# Redesigning a minibinder against Hfq, one swap at a time

The target is the RNA-binding protein Hfq, from a member of the Acidobacteriota.

Target sequence: MNKPSSGTINIQDPFFYQLRKESKTVHLYLLSGKRLTGVIRRFDRFSVILENHGQEQLVYKHAVASIAPVSAFPDKTQPDEPEI

Starting binder sequence: SSEEDKELVLLALENFTENVLRIAALEKYGGIKATKKAKKMMKRQKRIWVKQMKENGVTKEEIREVKEEMKKKYPHAKKEIDKLFDEIEKAFAN

Computed backbone of the complex, before any changes:
Amino acid sequence: MNKPSSGTINIQDPFFYQLRKESKTVHLYLLSGKRLTGVIRRFDRFSVILENHGQEQLVYKHAVASIAPVSAFPDKTQPDEPEI
Amino acid sequence: SSEEDKELVLLALENFTENVLRIAALEKYGGIKATKKAKKMMKRQKRIWVKQMKENGVTKEEIREVKEEMKKKYPHAKKEIDKLFDEIEKAFAN
């Protein structure tokens, strides 16, 4: 008879859990073709909170085409889209 | 650690597979199309993760294990998963 662990609500995506745990800076490539950069601070089943320069933004997972850690392959030829 | 890096790369393969399946469903049923730029980015990401799998000592058997896990999780998408993993396995062999 197994009970769910207390304090564990939305650990259903080990990839995002690991990225948050390691505080890796990532690029998020959106379906629109835009690129976002930041550290994953929180996530749930549907969304991710990405922090860049002390600013948090909500990104819906369904808008994300792919995710890559910046340290693996620096992408110097394509700067981020500016935030407002 | 190298074992944590290998685990991250295998999780990235799972996440990439899920994104491909979700985008295909959105295009087929949802009236949304990924831009040409987004599709180009996804092709580049596939190559990056294949390279990372090689560098972190992922084996062909481990890639096949992820494929079978994805087919169990998404039984309605077995054909799409087979097609994607045929491409990944071909690129991995190069």

Every structure and every binding effect described here is a computed prediction, not a laboratory measurement.

## Trial 1: isoleucine for Val9, asparagine for Met41, leucine for Asn56

This trial makes three swaps in the starting binder: isoleucine in place of Val9 on helix 1, asparagine in place of Met41 on helix 2, and leucine in place of Asn56, also on helix 2. Together they are predicted to improve binding, so all three are carried forward and the result is the new incumbent.

The clearest change is at position 41. The binder's Met41 lies against the target's Tyr29 and Gly33. Asn41 stays against Tyr29, and its side chain also hydrogen-bonds to the backbone of the target's Gly33 and to the target's Gln78. Ile9 makes only a faint contact with the target's Phe73, and position 56 has no steady contact before or after. Elsewhere, the binder's Asp5 gains a salt bridge with the target's Lys24, while Gln45 lets go of Ser66. A polar side chain probably suits this edge of the target better than methionine does, but the three swaps come as a package and none can be credited alone.

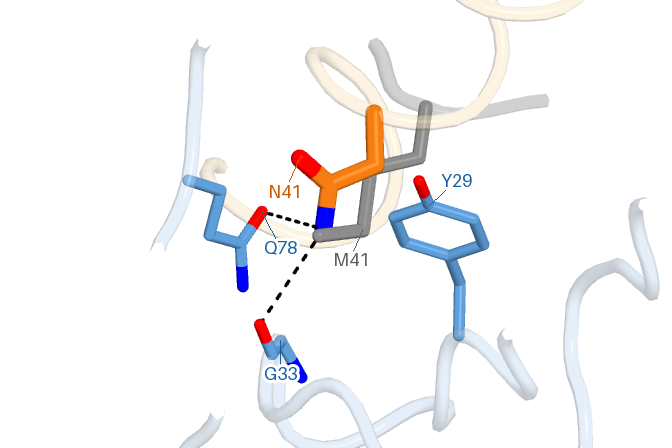
Asparagine in place of the binder's Met41, with the old side chain in gray, the new one in orange and the target's Tyr29, Gly33 and Gln78 in blue. Dashes in these pictures mark polar contacts in a single prediction; the text follows the consensus of the predictions, so the two can differ.

## Trial 2: lysine for Arg44

Here lysine takes the place of Arg44, on helix 2 of the binder. The variant ranks level with the incumbent, which stays as it is.

In the incumbent, Arg44 forms a salt bridge with the target's Asp75, hydrogen-bonds to Thr77 and Gln78, and rests against Thr77. Lys44 keeps the salt bridge and the bond to Thr77 but gives up the rest. Lysine carries the same positive charge, which may be why the swap costs nothing visible.

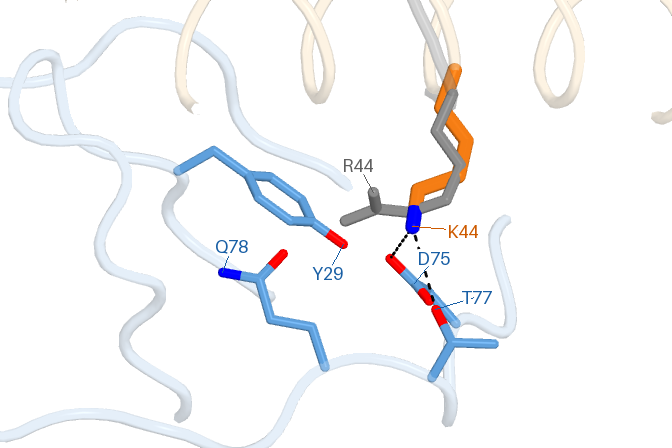
Lysine in place of the binder's Arg44, shown with the target's Tyr29, Asp75, Thr77 and Gln78.

## Trial 3: asparagine for Ala34

Asparagine replaces Ala34, in the loop between helices 1 and 2. This swap is disfavored by the calculation, and the incumbent keeps its alanine.

The binder's Ala34 makes only light contact with the target's Leu31. The model does not settle on a reliable placement for the asparagine variant, so its new contacts cannot be read. A plausible reason for the loss is that a polar side chain is a poor neighbor for a greasy leucine.

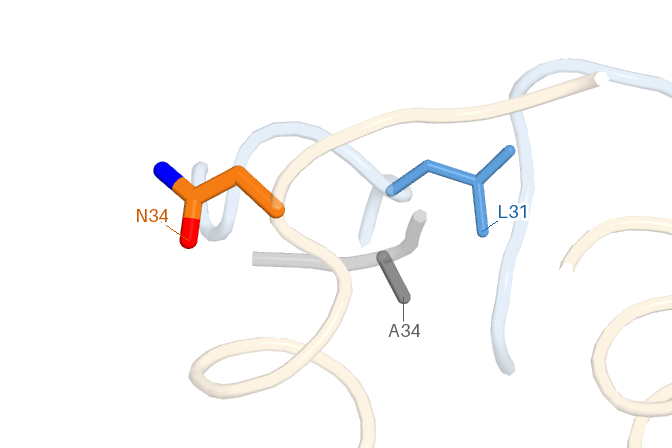
Asparagine in place of the binder's Ala34, laid onto the earlier design's pose, with the target's Leu31.

## Trial 4: isoleucine for Asn15, phenylalanine for Lys73

This trial pairs isoleucine in place of Asn15, on helix 1, with phenylalanine in place of Lys73, on helix 3. The pair ranks much lower than the incumbent and is dropped.

Asn15 sits against the target's Phe15 in the incumbent, while Lys73 has no steady contact with the target. The variant's binding mode is too uncertain to say what either new side chain does. Both swaps trade a polar residue for a hydrophobic one, yet the contacts do not explain so large a loss, and the trial cannot say which swap matters more.

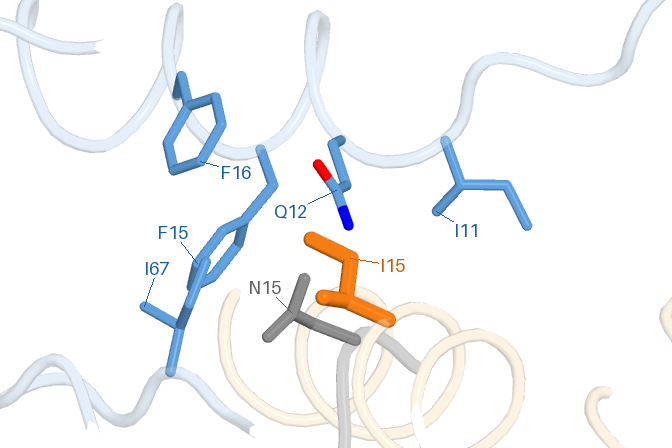
Isoleucine in place of the binder's Asn15, with the target's Ile11, Gln12, Phe15, Phe16 and Ile67.

## Trial 5: valine for Ala34, histidine for Ala38, lysine for Gln45

Three swaps arrive together: valine in place of Ala34 in the loop, histidine in place of Ala38 on helix 2, and lysine in place of Gln45, further along helix 2. The combination is predicted to impair binding badly, and the incumbent stands.

Before the change, the binder's Ala34 lightly meets the target's Leu31, and Ala38 sits firmly against that same leucine. Gln45 lies against the target's Tyr29 and hydrogen-bonds to both Tyr29 and Asp75. No trustworthy pose comes back for the triple variant. Histidine is larger and more polar than alanine, so crowding at Leu31 is one possible cause, but nothing here separates the three.

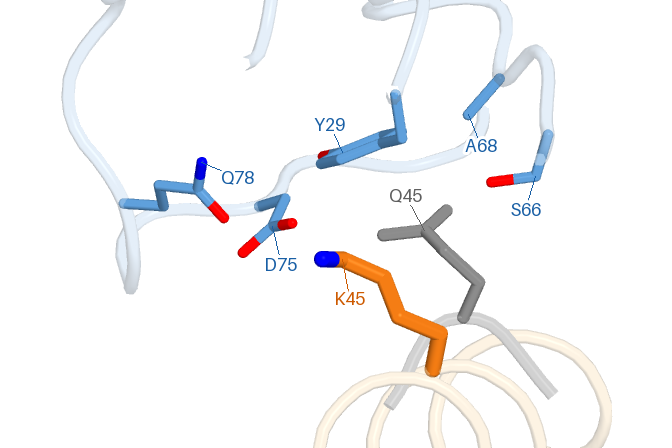
Lysine in place of the binder's Gln45, laid onto the earlier design's pose, with the target's Tyr29, Ser66, Ala68, Asp75 and Gln78.

## Trial 6: alanine for Arg44

Position 44 on helix 2 returns, this time with alanine in place of Arg44. By the score it is neither superior nor inferior to the incumbent, which remains unchanged.

Ala44 has no steady contact with the target, so the salt bridge to the target's Asp75 and the bonds to Thr77 and Gln78 all vanish. The binder's Asn41 also loses its hydrogen bond to Gln78. That so much can go without a visible penalty suggests that these polar contacts add little to the predicted binding.

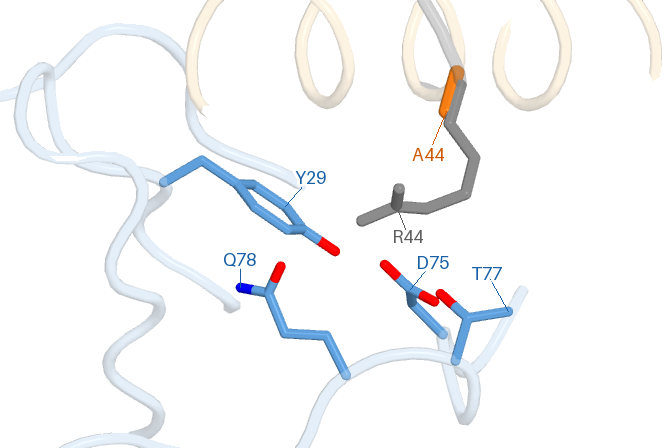
Alanine in place of the binder's Arg44, with the target's Tyr29, Asp75, Thr77 and Gln78.

## Trial 7: glutamine for Leu11, arginine for Ala34, arginine for Met42

This trial puts glutamine in place of Leu11 on helix 1, arginine in place of Ala34 in the loop, and arginine in place of Met42 on helix 2. The trio is inferior by the score, and none of it is kept.

In the incumbent, Leu11 rests against the target's Pro14 and Phe15, Ala34 lightly meets Leu31, and Met42 covers Ala65. The variant has no dependable pose to compare. All three swaps bring polar or charged groups to hydrophobic neighbors, which is a likely source of trouble, though the share owed to each is unknown.

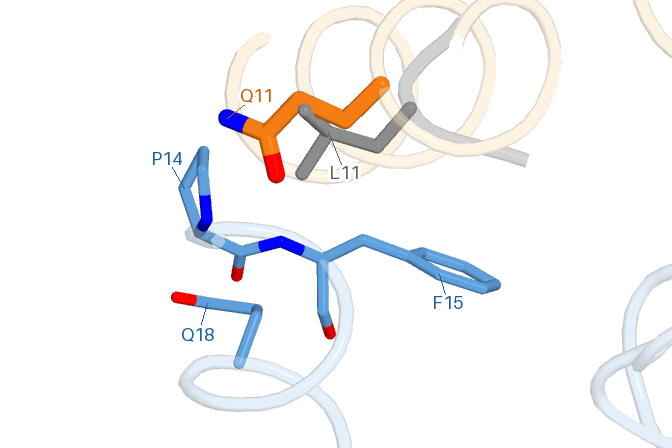
Glutamine in place of the binder's Leu11, with the target's Pro14, Phe15 and Gln18.

## Trial 8: leucine for Glu4, lysine for Asp5, lysine for Ala12

All three swaps fall on helix 1: leucine in place of Glu4, lysine in place of Asp5, and lysine in place of Ala12. The set ranks far lower than the incumbent and is discarded.

Glu4 is near the target's Glu22, a like charge, so removing it might look helpful. Asp5, however, has a salt bridge with the target's Lys24, and a lysine there would set positive against positive. Ala12 lies against the target's Phe15, where lysine is both longer and charged. Either of those last two could do the damage, but the model gives no clear pose and the trial does not separate them.

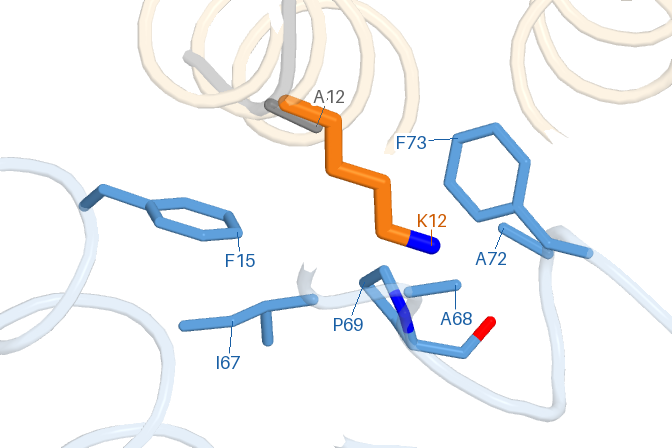
Lysine in place of the binder's Ala12, laid onto the earlier design's pose, with the target's Phe15, Ile67, Ala68, Pro69, Ala72 and Phe73.

## Trial 9: valine for Ala34

Valine replaces Ala34 in the loop, now as a single swap. It ranks about equal to the incumbent, and alanine stays.

The light touch of the binder's Ala34 on the target's Leu31 becomes a fuller contact with Val34. Both side chains are small and hydrophobic, which probably explains why the site accepts either. It also suggests that Val34 is not the main problem in Trial 5, leaving His38, Lys45 or their combination as likelier suspects.

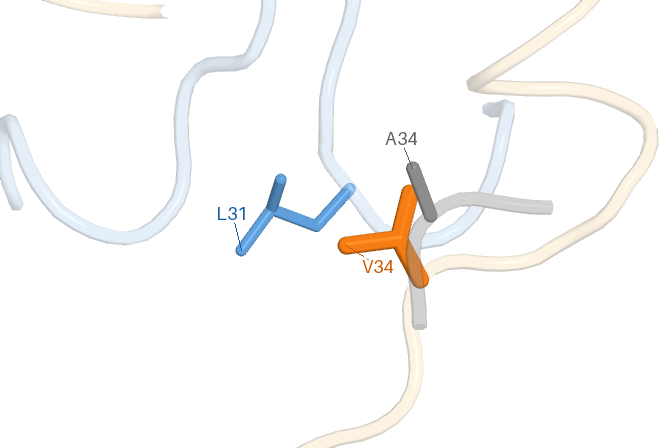
Valine in place of the binder's Ala34, with the target's Leu31.

## Trial 10: arginine for Glu18, aspartate for Ala34

Arginine goes in place of Glu18, on helix 1, and aspartate in place of Ala34, in the loop. The pair is strongly disfavored by the calculation, so the incumbent is untouched.

Glu18 has no steady contact with the target, whereas Ala34 lies lightly by the target's Leu31. With no reliable pose for the variant, the new contacts are unknown. A charged aspartate beside a leucine is an unpromising match and may contribute, but the arginine cannot be cleared of blame.

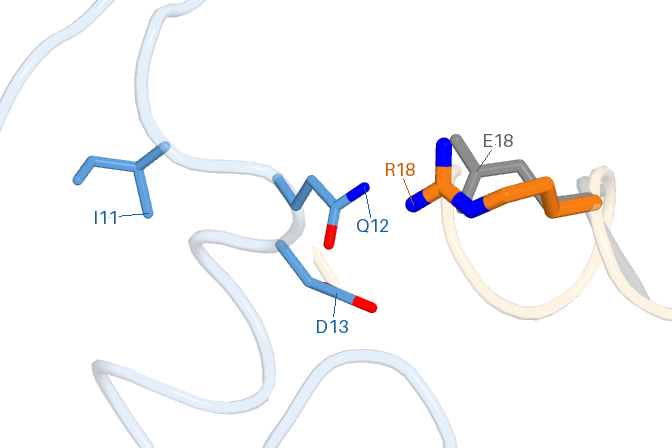
Arginine in place of the binder's Glu18, with the target's Ile11, Gln12 and Asp13.

## Trial 11: valine for Leu8

Valine stands in place of Leu8, near the start of helix 1. The calculation sees no real difference, and the incumbent keeps leucine.

The binder's Leu8 nestles among the target's Phe15, Gln18, Leu19, Lys24 and Pro69. Val8 reaches the same group, plus Glu22, but only lightly. Valine is shorter yet still hydrophobic, which may be enough to hold the ranking level.

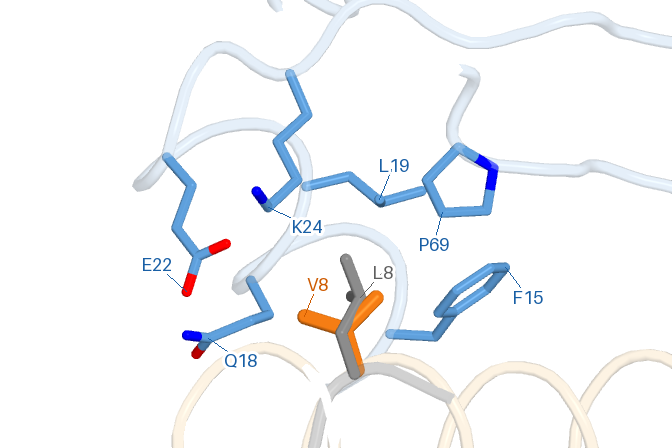
Valine in place of the binder's Leu8, with the target's Phe15, Gln18, Leu19, Glu22, Lys24 and Pro69.

## Trial 12: isoleucine for Leu11, leucine for Lys73

Isoleucine replaces Leu11 on helix 1, and leucine replaces Lys73 on helix 3. This pair ranks lower than the incumbent, and neither swap is retained.

Leu11 sits against the target's Pro14 and Phe15, while Lys73 has no steady contact. The variant's pose is again unclear. Isoleucine is as hydrophobic as leucine but differently shaped, so fit at position 11 could matter. The swap at Lys73 could matter just as well, and the contacts do not decide between them.

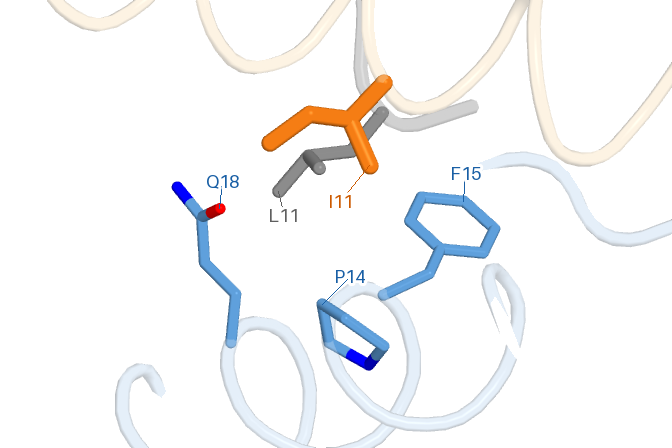
Isoleucine in place of the binder's Leu11, with the target's Pro14, Phe15 and Gln18.

## Trial 13: glutamine for Arg44

Glutamine takes the place of Arg44 on helix 2. Its predicted binding matches the incumbent's, and the arginine stays.

As with alanine, the new side chain has no steady contact with the target, and the binder's Asn41 again loses its hydrogen bond to the target's Gln78. Lysine, alanine and glutamine now all rank level with arginine, so neither the positive charge nor the salt bridge to Asp75 appears to be essential.

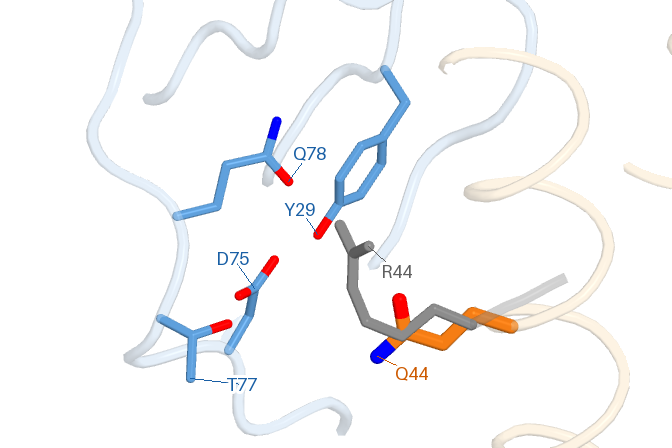
Glutamine in place of the binder's Arg44, with the target's Tyr29, Asp75, Thr77 and Gln78.

## Trial 14: threonine for Asn19

Threonine goes in place of Asn19, on helix 1. The swap is predicted to impair binding, and the incumbent holds its place.

The side chain of the binder's Asn19 hydrogen-bonds to the backbone of the target's Ala65 and also rests against that residue. Thr19 keeps the contact but loses the bond. Since this is a single swap, the lost hydrogen bond is a reasonable, though unproven, explanation.

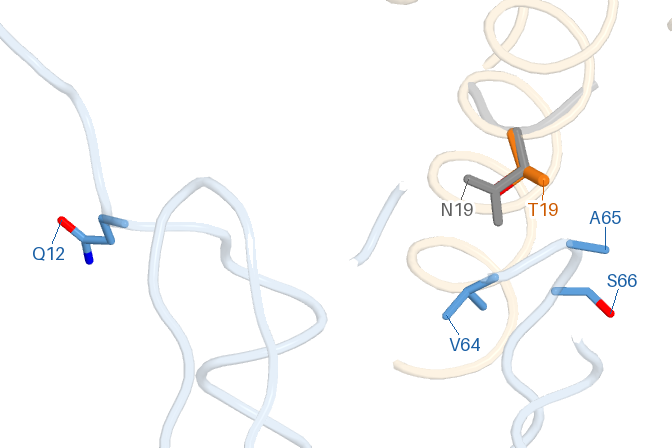
Threonine in place of the binder's Asn19, with the target's Gln12, Val64, Ala65 and Ser66.

## Trial 15: tyrosine for Arg22, phenylalanine for Asn41, phenylalanine for Lys46

Three aromatic residues come in: tyrosine in place of Arg22 on helix 1, and phenylalanine in place of both Asn41 and Lys46 on helix 2. The set is far inferior by the score and goes no further.

The side chain of the binder's Arg22 hydrogen-bonds to the backbone of the target's His62 and Val64. Asn41 bonds to the backbone of Gly33 and to Gln78, and Lys46 has no steady contact. The model offers no firm pose for the variant. Phenylalanine cannot make asparagine's side-chain hydrogen bonds, and tyrosine lacks arginine's charge, so lost polar contacts are a likely factor, with no way to apportion them.

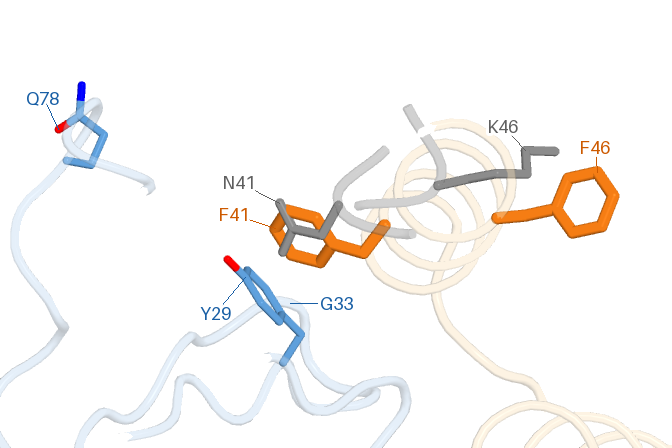
Phenylalanine in place of the binder's Asn41 and Lys46, with the target's Tyr29, Gly33 and Gln78.

## Trial 16: tyrosine for Glu18, serine for Thr35

Tyrosine replaces Glu18 on helix 1, and serine replaces Thr35 in the loop before helix 2. The pair is favored by the calculation. Both swaps are carried forward, joining Ile9, Asn41 and Leu56 in a new incumbent.

Thr35 and Ser35 share a backbone-to-backbone hydrogen bond with the target's Leu31, side-chain bonds to the backbone of Leu31 and Ser32, and contact with Ser32. Ser35 adds a bond to the backbone of Gly33. Tyr18 has no steady contact yet. There are losses too: the binder's Asn19 gives up its bond to Ala65, and Arg22 its contact with His62. Serine keeps the hydroxyl in a smaller side chain, which may suit this tight spot, but the gain belongs to the pair.

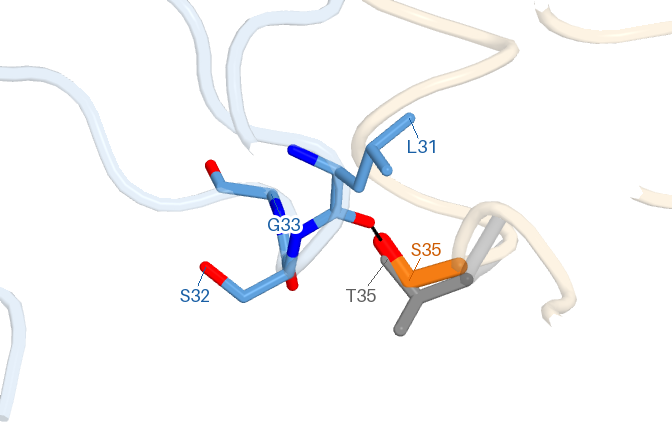
Serine in place of the binder's Thr35, with the target's Leu31, Ser32 and Gly33.

## Trial 17: glutamine for Lys37

Glutamine takes the place of Lys37, at the start of helix 2. It ranks on a par with the incumbent, which keeps its lysine.

The binder's Lys37 lies against the target's Gly33 and Gln78; Gln37 keeps only Gly33. Meanwhile the binder's Gln45 trades its hydrogen bond with the target's Tyr29 for one with Ser66. The level result suggests that lysine's charge is not needed here.

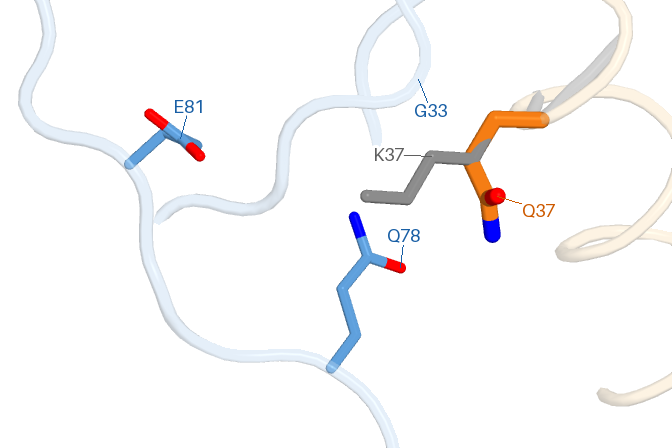
Glutamine in place of the binder's Lys37, with the target's Gly33, Gln78 and Glu81.

## Trial 18: threonine for Gln45

Threonine goes in place of Gln45, midway along helix 2. It ranks far higher than the incumbent and is carried forward.

The binder's Gln45 lies against the target's Tyr29 and hydrogen-bonds to it. Thr45 turns to other partners, bonding to the target's Ser66 and resting against Ser66 and Ala68. Other contacts shift as well: the binder's Glu4 gains a salt bridge with Lys21, Tyr18 now meets Ile11, Asp5 comes near the like-charged Glu22, and Asn41 loses its bond to Gln78. Threonine's smaller side chain probably fits better beside small residues. The Ser66 bond alone is a weak explanation, since Gln45 gains one in Trial 17 with no change in rank.

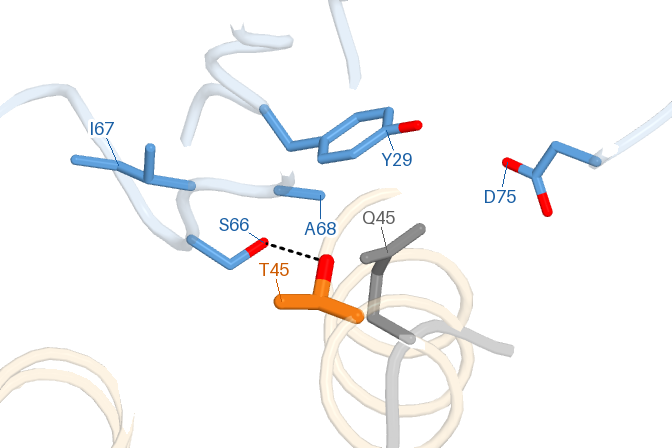
Threonine in place of the binder's Gln45, with the target's Tyr29, Ser66, Ile67, Ala68 and Asp75.

## The design after all trials

The overall best is the incumbent from Trial 18, carrying Ile9, Tyr18, Ser35, Asn41, Thr45 and Leu56. It ranks far higher than the starting design, and its predicted interface is confident.

Final binder sequence: SSEEDKELILLALENFTYNVLRIAALEKYGGIKASKKAKKNMKRTKRIWVKQMKELGVTKEEIREVKEEMKKKYPHAKKEIDKLFDEIEKAFAN

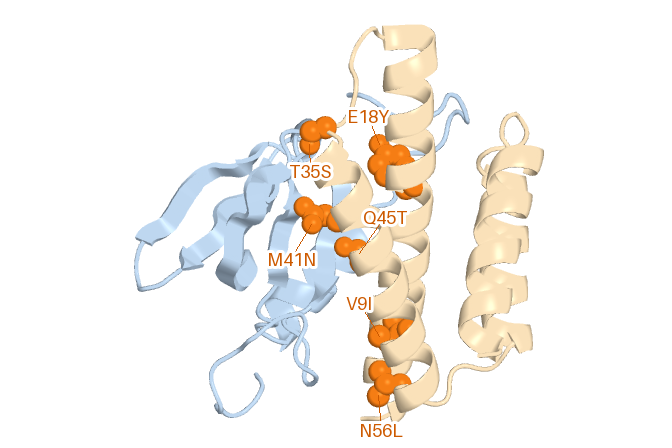
The whole final complex, with the target in pale blue, the binder in pale orange and the side chains that differ from the start as orange spheres.

## What this target wants from a binder

The predictions favor a hydrophobic face on helix 1. Leu8, Leu11 and Ala12 of the binder gather around the target's Phe15. Valine is tolerated at position 8, while changes at 11 and 12 appear only in losing combinations, so keeping both residues is sensible rather than proven. Asn15 touches the same phenylalanine and also deserves caution.

Further along that helix, the predictions favor asparagine over threonine at 19, although its bond to the target's Ala65 is absent from the final design. Arg22 reaches the backbone of His62 and Val64, and its only replacement comes in a set that fails badly.

In the loop, position 34 wants something small and hydrophobic: alanine and valine rank level, asparagine ranks lower, and the charged versions lose in company. Position 35 wants a small hydroxyl side chain facing the target's Leu31, Ser32 and Gly33, with serine part of a winning pair.

On helix 2, threonine at 45 has the clearest support, beside the target's Ser66 and Ala68. Asparagine at 41 arrives in a winning set, and in the final design it rests against Tyr29 without its earlier hydrogen bonds. Positions 37 and 44 are forgiving, so a salt bridge to the target's Asp75 is optional.

What to avoid, on these predictions, is polar or charged side chains against the target's Leu31, and probably also against Phe15 and Ala65. Swapping several contact residues at once is risky too, and it hides which change is responsible.